# Substitutions in a minibinder against chorismate mutase

The target is chorismate mutase from Clostridiaceae: MIAIRGATTIDTDTPVKIKEATVELMRELIAQNGLKPEKMISVLFTATKDICSAYPGKYLREELGITDVPILHFQEMDVQGALGLCIRVMIHYDASVPGTSVYLRKAKSLRPDLAGAAEDSQR

The starting binder is: GYESYRDIFLANQERLAQVRSREEAGRVLLRMARDQAAFARENGLPPVKARVEFSDGSVRDLDTAEIAAMDDDDLR

Modelled complex:
Amino acid sequence: MIAIRGATTIDTDTPVKIKEATVELMRELIAQNGLKPEKMISVLFTATKDICSAYPGKYLREELGITDVPILHFQEMDVQGALGLCIRVMIHYDASVPGTSVYLRKAKSLRPDLAGAAEDSQR
Amino acid sequence: GYESYRDIFLANQERLAQVRSREEAGRVLLRMARDQAAFARENGLPPVKARVEFSDGSVRDLDTAEIAAMDDDDLR
């Protein structure tokens, strides 16, 4: 069992923006890791305090058809100076080989070490 | 006690590694929410809100007081 992590941002707290960002992030995680929904054990979403208009897990079920995986939504601590309007995900997945993390949009600043393809291949 | 939210996630990650079903995984997620709420209360941190969506489609919306009142039988 492994944990696969990702993060992204939105620019405005609306359901449409949360949907677009969540679907984009999940599709990239699935594509880069070859994820199969039946092997997902659980999904944890966190969001910064400035995101309150929708739950990202809604769009995992409605847009991606992933409907029977348990989901925890949790509000991220409000740390001064931390990246705002940020959605994070952790997928507990039934595999033995470590997965590839995905950081999109402004969330790339959380992992500047992942900025280049050559750097990614050495990690 | 726990010293950080990270310690809570690591402890519950071991439980997730041992689940035999998504129903069991959902109960572990509920326990994670309880542990976070208890940590927040014990450390004077802001109230915690959590939402757990279970494999059968049922949903629990929880605040810090409701989560903190749960015992191990509630998490079964």

All structures, and whether each change helps or harms binding, are computed predictions that no measurement has confirmed.

## Candidate 1

Binder Arg22 forms a salt bridge with target Asp68 and hydrogen-bonds to the target backbone at Pro37, Glu38 and Met40. Binder Gln36 rests on target Phe74. What follows from histidine in place of Arg22 and proline in place of Gln36?

The pair is predicted to be severely damaging, and no reliable binding pose emerges. Histidine probably cannot reach arginine's partners, while proline may disrupt the second helix. The starting binder remains the current lead.

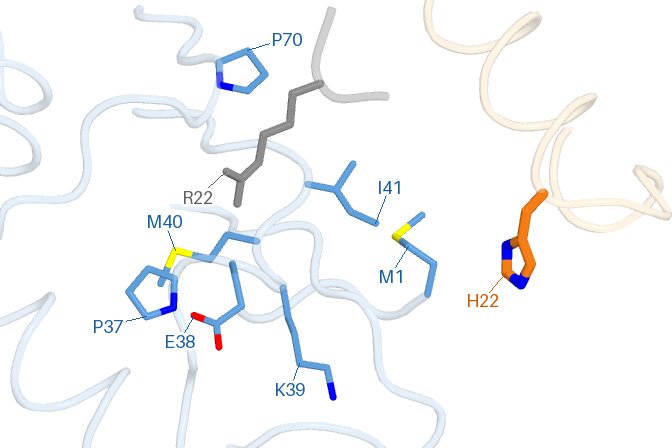
Histidine (orange) in place of Arg22 (gray), overlaid on the earlier pose, with target Pro37, Glu38 and Met40 (blue). Only one of the repeated predictions is pictured each time, with dashes for its possible hydrogen bonds; the discussion ignores those that don't recur across predictions.

## Candidate 2

In the binder's first helix, Leu16 lies against target His92; in its first strand, Phe54 has no steady target contact. How does alanine in place of Leu16 fare with tyrosine in place of Phe54?

The modelled interface deteriorates sharply, leaving the binder's placement uncertain. Alanine may lose nonpolar contact, or tyrosine's hydroxyl may disturb the binder's fold.

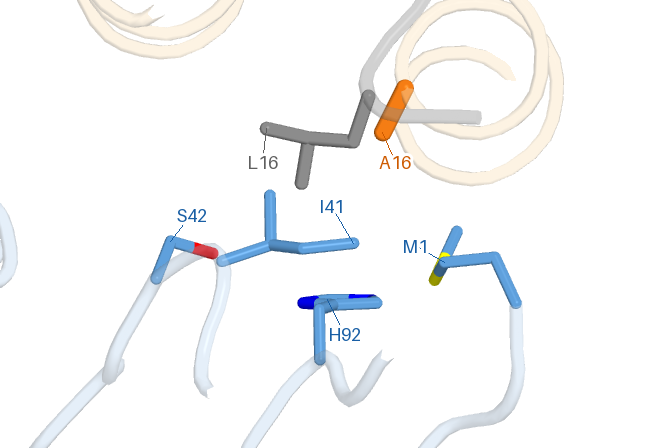
Alanine in place of Leu16, overlaid on the earlier pose near target Met1 and His92.

## Candidate 3

Binder Arg51 leans on target Tyr55 and pairs its backbone with target His73, while binder Ser55 grazes target Asp68. What about glutamate in place of Arg51 and aspartate in place of Ser55?

They are predicted to destabilize the complex greatly, and no dependable pose results. The added negative charge may be unwelcome, particularly near target Asp68.

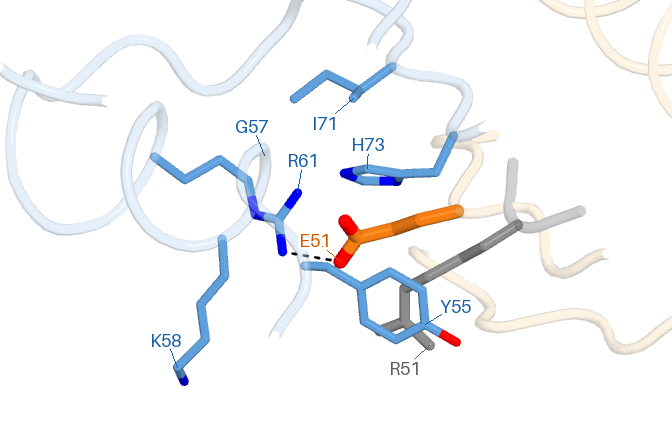
Glutamate in place of Arg51, near target Tyr55 and His73.

## Candidate 4

What happens with alanine in place of Leu16 and lysine in place of Arg51, whose side chains meet target His92 and Tyr55, respectively?

The modelled interaction gets weaker. Lysine keeps arginine's contacts, but alanine only brushes target Met1 and His92, so lost packing is the likelier cause. The milder outcome also suggests that tyrosine contributed to candidate 2's decline.

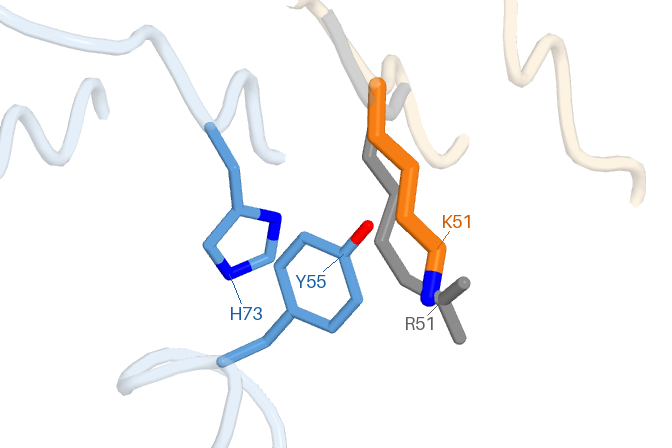
Lysine in place of Arg51, beside target Tyr55 and His73.

## Candidate 5

Binder Glu53 forms a salt bridge with target Arg61, pairs backbones with target Ile71 and touches target His73. What comes of alanine in place of Glu53, with methionine in place of Leu16 against target His92?

The combination is predicted to be damaging. Alanine retains only the backbone pairing. Methionine adds contact with target Ser42, but binder Gln13 slips off target His92. The missing salt bridge plausibly contributes.

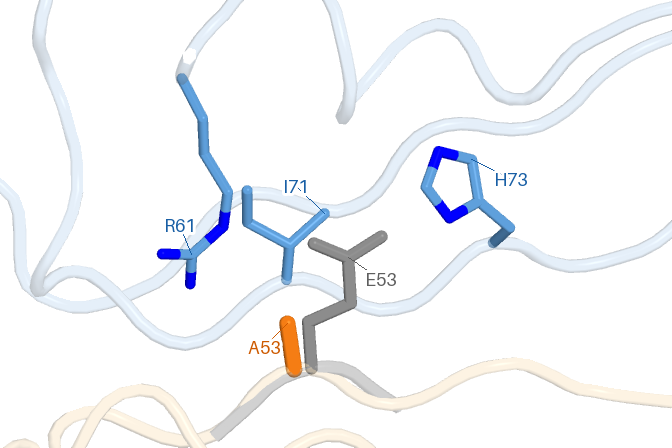
Alanine in place of Glu53, with target Arg61, Ile71 and His73.

## Candidate 6

In the binder's loops, Ser55 skims target Thr67, Asp68 and Pro70, and binder Glu66 has no steady target partner. What is the effect of alanine in place of each?

The modelled interface improves, and this becomes the current lead. Neither alanine gains contacts. Elsewhere, binder Gln13 gains a hydrogen bond to target His92 and binder Leu16 reaches target Met1, while binder Ala25 loosens from target Ile41. Local contacts do not explain the benefit, which may be indirect.

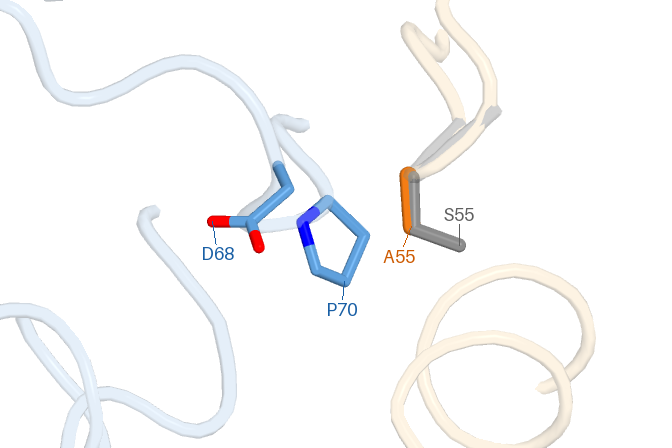
Alanine in place of Ser55, near target Asp68 and Pro70.

## Candidate 7

In the current lead, Phe9 sits against target Met90 and His92, and binder Ala25 lightly meets target Ile41 and Pro70. How do leucine in place of Phe9 and glycine in place of Ala25 fare?

The modelled interaction gets much weaker, with no trustworthy pose. Leucine may cover the patch less fully than a ring, and glycine may loosen the second helix.

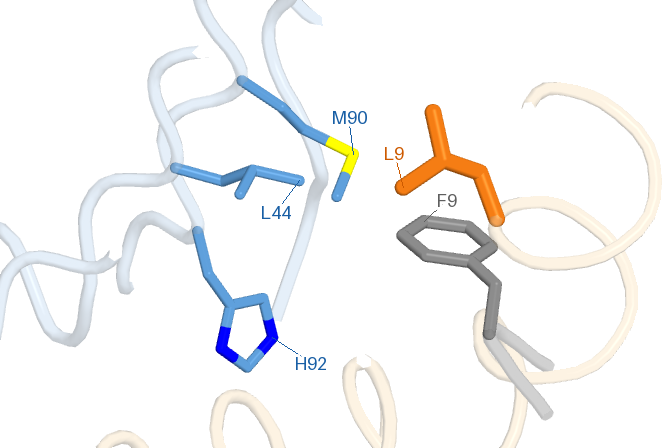
Leucine in place of Phe9, with target Leu44, Met90 and His92.

## Candidate 8

Binder Arg51 and Glu53 extend their side chains to target Tyr55 and Arg61. What results from asparagine in place of Arg51 and serine in place of Glu53?

They are predicted to destabilize the complex. Backbone pairing and contact with target Tyr55 survive; asparagine hydrogen-bonds to target His73 and serine to target Arg61. These neutral bonds apparently cannot replace the longer, charged side chains.

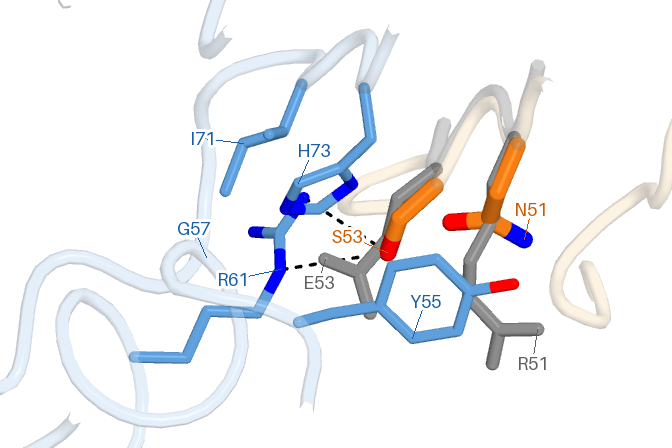
Asparagine and serine in place of Arg51 and Glu53, with target Tyr55, Arg61 and His73.

## Candidate 9

At the same positions, facing target Tyr55 and Arg61, what about glutamate in place of Arg51 and valine in place of Glu53?

The modelled interface deteriorates greatly, and the binder cannot be placed reliably. Valine cannot form the salt bridge, and the echo of candidate 3 casts suspicion on glutamate at position 51.

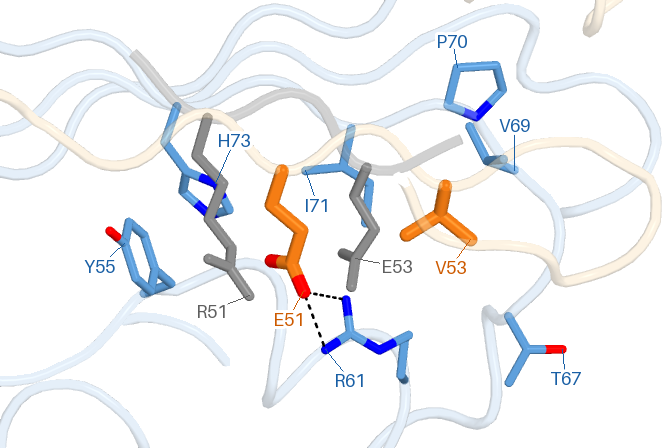
Glutamate and valine in place of Arg51 and Glu53, near target Tyr55 and Arg61.

## Candidate 10

Binder Gln13 touches and hydrogen-bonds to target His92, while Gly57, in the binder's second strand, lacks steady target contact. What do alanine in place of Gln13 and aspartate in place of Gly57 do?

The modelled interaction gets weaker. Alanine scarcely reaches target Met1 and His92, and aspartate finds no partner. The lost hydrogen bond is a likely cause, though replacing glycine could also strain the fold.

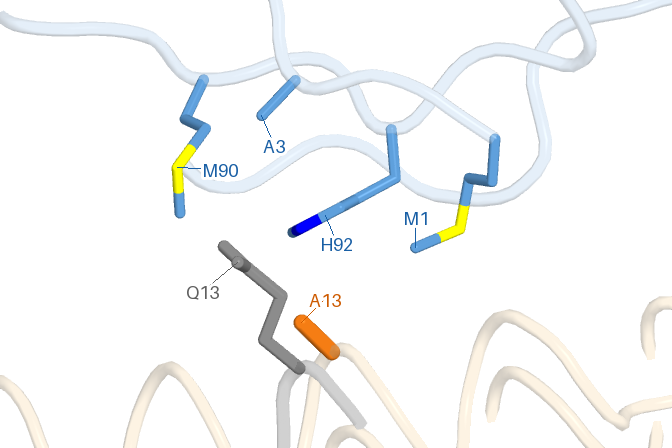
Alanine in place of Gln13, with target Met1 and His92.

## Candidate 11

Binder Leu16 contacts target Met1 and His92, and binder Arg22 bonds to target Asp68 and nearby backbone. How does alanine in place of Leu16 combine with phenylalanine in place of Arg22?

The pair is predicted to be highly damaging, yielding no convincing pose. Phenylalanine offers neither charge nor side-chain hydrogen bonds, which probably compounds the loss of leucine.

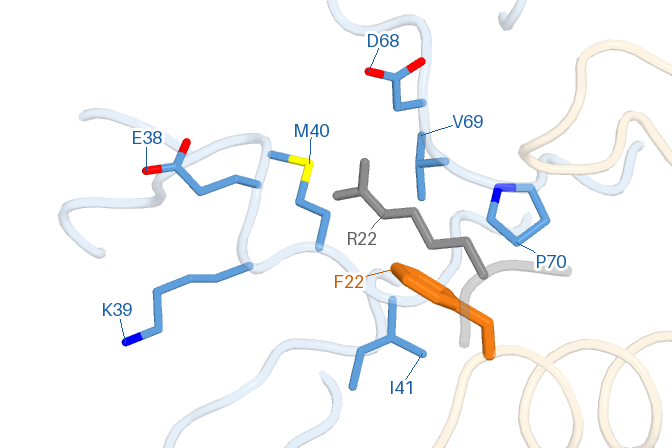
Phenylalanine in place of Arg22, near target Glu38, Met40 and Asp68.

## Candidate 12

Binder Tyr5 lies on target Met77, and binder Ala25 grazes target Ile41 and Pro70. What follows from isoleucine in place of Tyr5 and methionine in place of Ala25?

They are predicted to destabilize the complex severely, and its arrangement becomes uncertain. Methionine may crowd a tight space, or the binder may need tyrosine's ring.

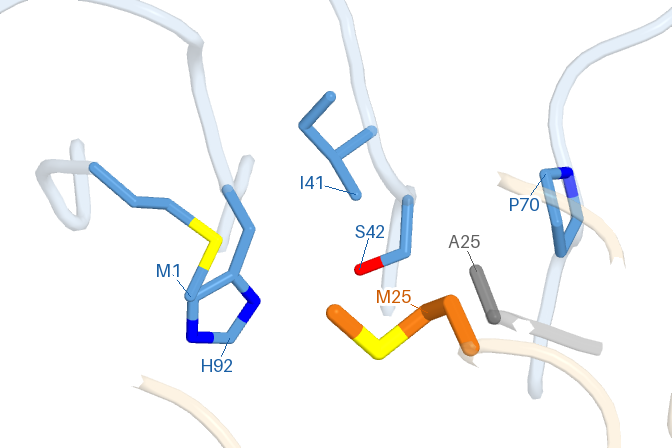
Methionine in place of Ala25, with target Ile41, Ser42 and Pro70.

## Candidate 13

What happens with alanine in place of Gln13, the partner of target His92, and glutamate in place of Arg51, the partner of target Tyr55?

The modelled interaction gets far weaker, without a credible pose. Candidate 10 loses less with the same alanine, again pointing to glutamate at position 51.

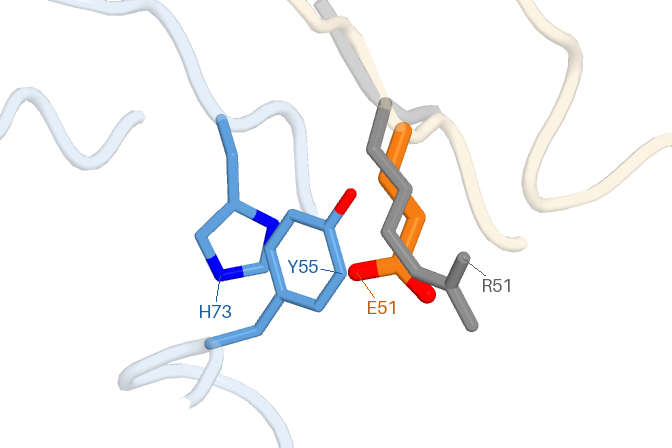
Glutamate in place of Arg51, beside target Tyr55 and His73.

## Candidate 14

Binder Leu29 nestles among target Ser42, Pro70, Ile71 and Leu72, and binder Val48 meets target Phe74. How do methionine in place of Leu29 and arginine in place of Val48 fare?

The modelled interface deteriorates markedly. Methionine keeps leucine's partners, but arginine trades target Phe74 for a hydrogen bond to the backbone of target Gln75. Binder Gln13 and Leu16 also lose contacts, suggesting a disturbance that spreads to the first helix.

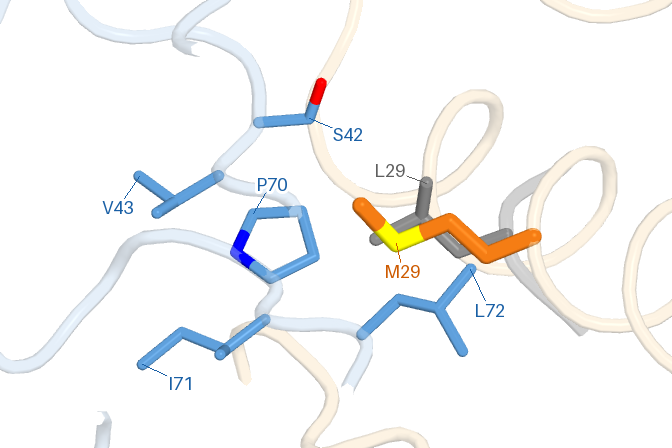
Methionine in place of Leu29, among target Ser42, Pro70, Ile71 and Leu72.

## Candidate 15

Binder Gly26 just reaches target Pro70, and binder Glu53 pairs with target Arg61. What about arginine in place of Gly26 and lysine in place of Glu53?

The pair is predicted to be very damaging, and no clear pose emerges. Lysine probably repels target Arg61, while arginine may not fit glycine's space.

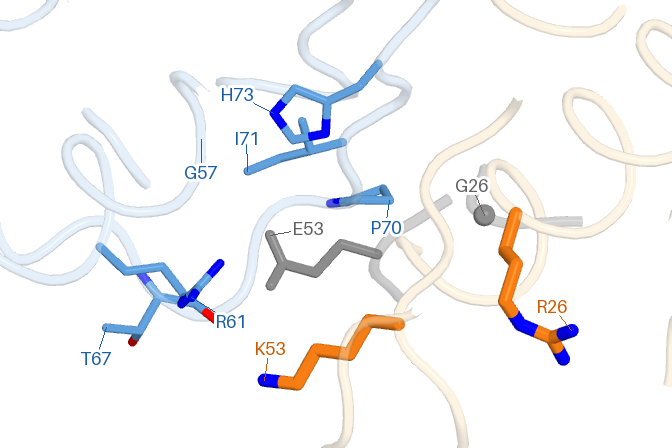
Arginine and lysine in place of Gly26 and Glu53, overlaid on the earlier pose near target Arg61 and Pro70.

## Candidate 16

Binder Ala50 brushes target Leu72, His73 and Phe74, and binder Arg51 rests on target Tyr55. What does methionine in place of each do?

The modelled interaction gets weaker. Binder Met50 settles against target Phe74, and binder Met51 keeps arginine's contacts while adding packing against target His73. These gains do not explain the decline; losing the positive charge might.

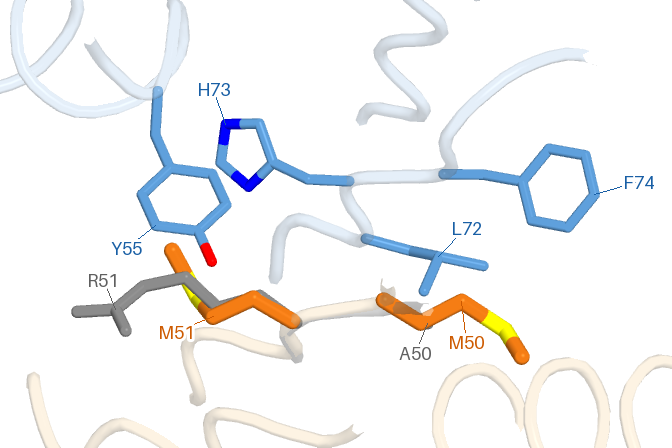
Methionines in place of Ala50 and Arg51, with target Tyr55, His73 and Phe74.

## Candidate 17

Binder loop residues Ile67 and Met70 make no steady contact with the target. What results from valine in place of Ile67 and phenylalanine in place of Met70?

They are predicted to stabilize the complex greatly, making this the current lead. Valine meets target Phe74 and forms backbone hydrogen bonds with target Gln75 and Met77. Phenylalanine lies against target Leu44, Thr46, Arg88 and Met90, while binder Tyr5 leaves target Met77. The ring plausibly anchors the loop on a largely nonpolar patch, although neither substitution is tested alone.

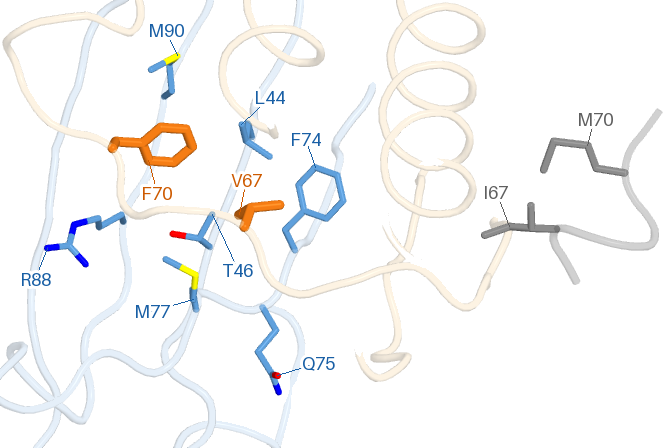
Valine and phenylalanine in place of Ile67 and Met70, with the old binder overlaid on the new pose near target Leu44, Phe74 and Met90.

## Candidate 18

Binder Ala68 grazes target Met77, and binder Phe70 covers the patch around target Leu44. How do leucine in place of Ala68 and tryptophan in place of Phe70 fare?

The modelled interface deteriorates steeply. Neither new residue holds steady target contact, and binder Tyr5 returns to target Met77. Tryptophan may be too large for the patch, or leucine may redirect the loop.

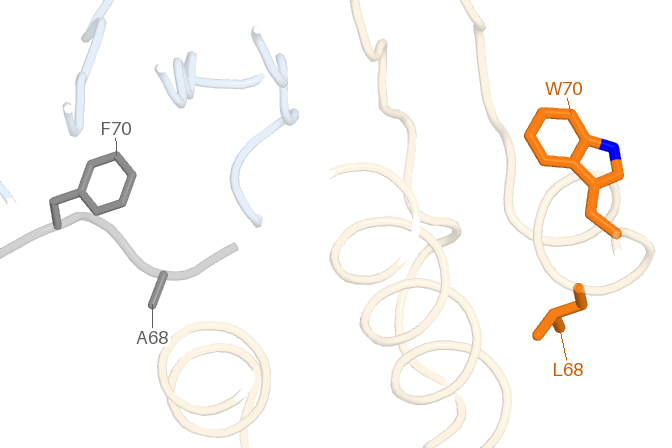
Leucine and tryptophan in place of Ala68 and Phe70, with the old binder overlaid on the new pose and no target residue close enough to draw.

## What the predictions favor

The best design overall is candidate 17, which carries Ala55, Ala66, Val67 and Phe70 and has a far stronger modelled interaction than the starting binder.

Its sequence is: GYESYRDIFLANQERLAQVRSREEAGRVLLRMARDQAAFARENGLPPVKARVEFADGSVRDLDTAAVAAFDDDDLR

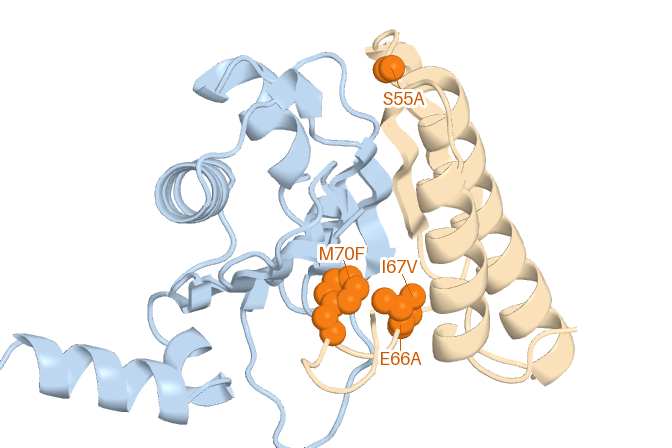
The final complex, with the target pale blue, the binder pale orange and the changed side chains as orange spheres.

Because substitutions come in pairs, preferences at single positions are inferences. On the binder's helices, the predictions favor Arg22 for bonding to target Asp68 and nearby backbone, and Gln13 for hydrogen bonding to target His92. They also favor nonpolar packing from binder Phe9, Leu16 and Leu29, with small Ala25 and Gly26 retained.

The binder's first strand pairs with the target backbone at Ile71 and His73. It does best with arginine at position 51 against target Tyr55 and glutamate at 53 opposite target Arg61. In the binder's loop, Val67 and Phe70 together add backbone pairing and aromatic contact with target Leu44 and Met90.

The predictions disfavor reversing or removing the strand's charges, shortening the partners of target His92, putting proline in the second helix, and adding bulk at binder positions 25, 26, 48 or jointly at 68 and 70.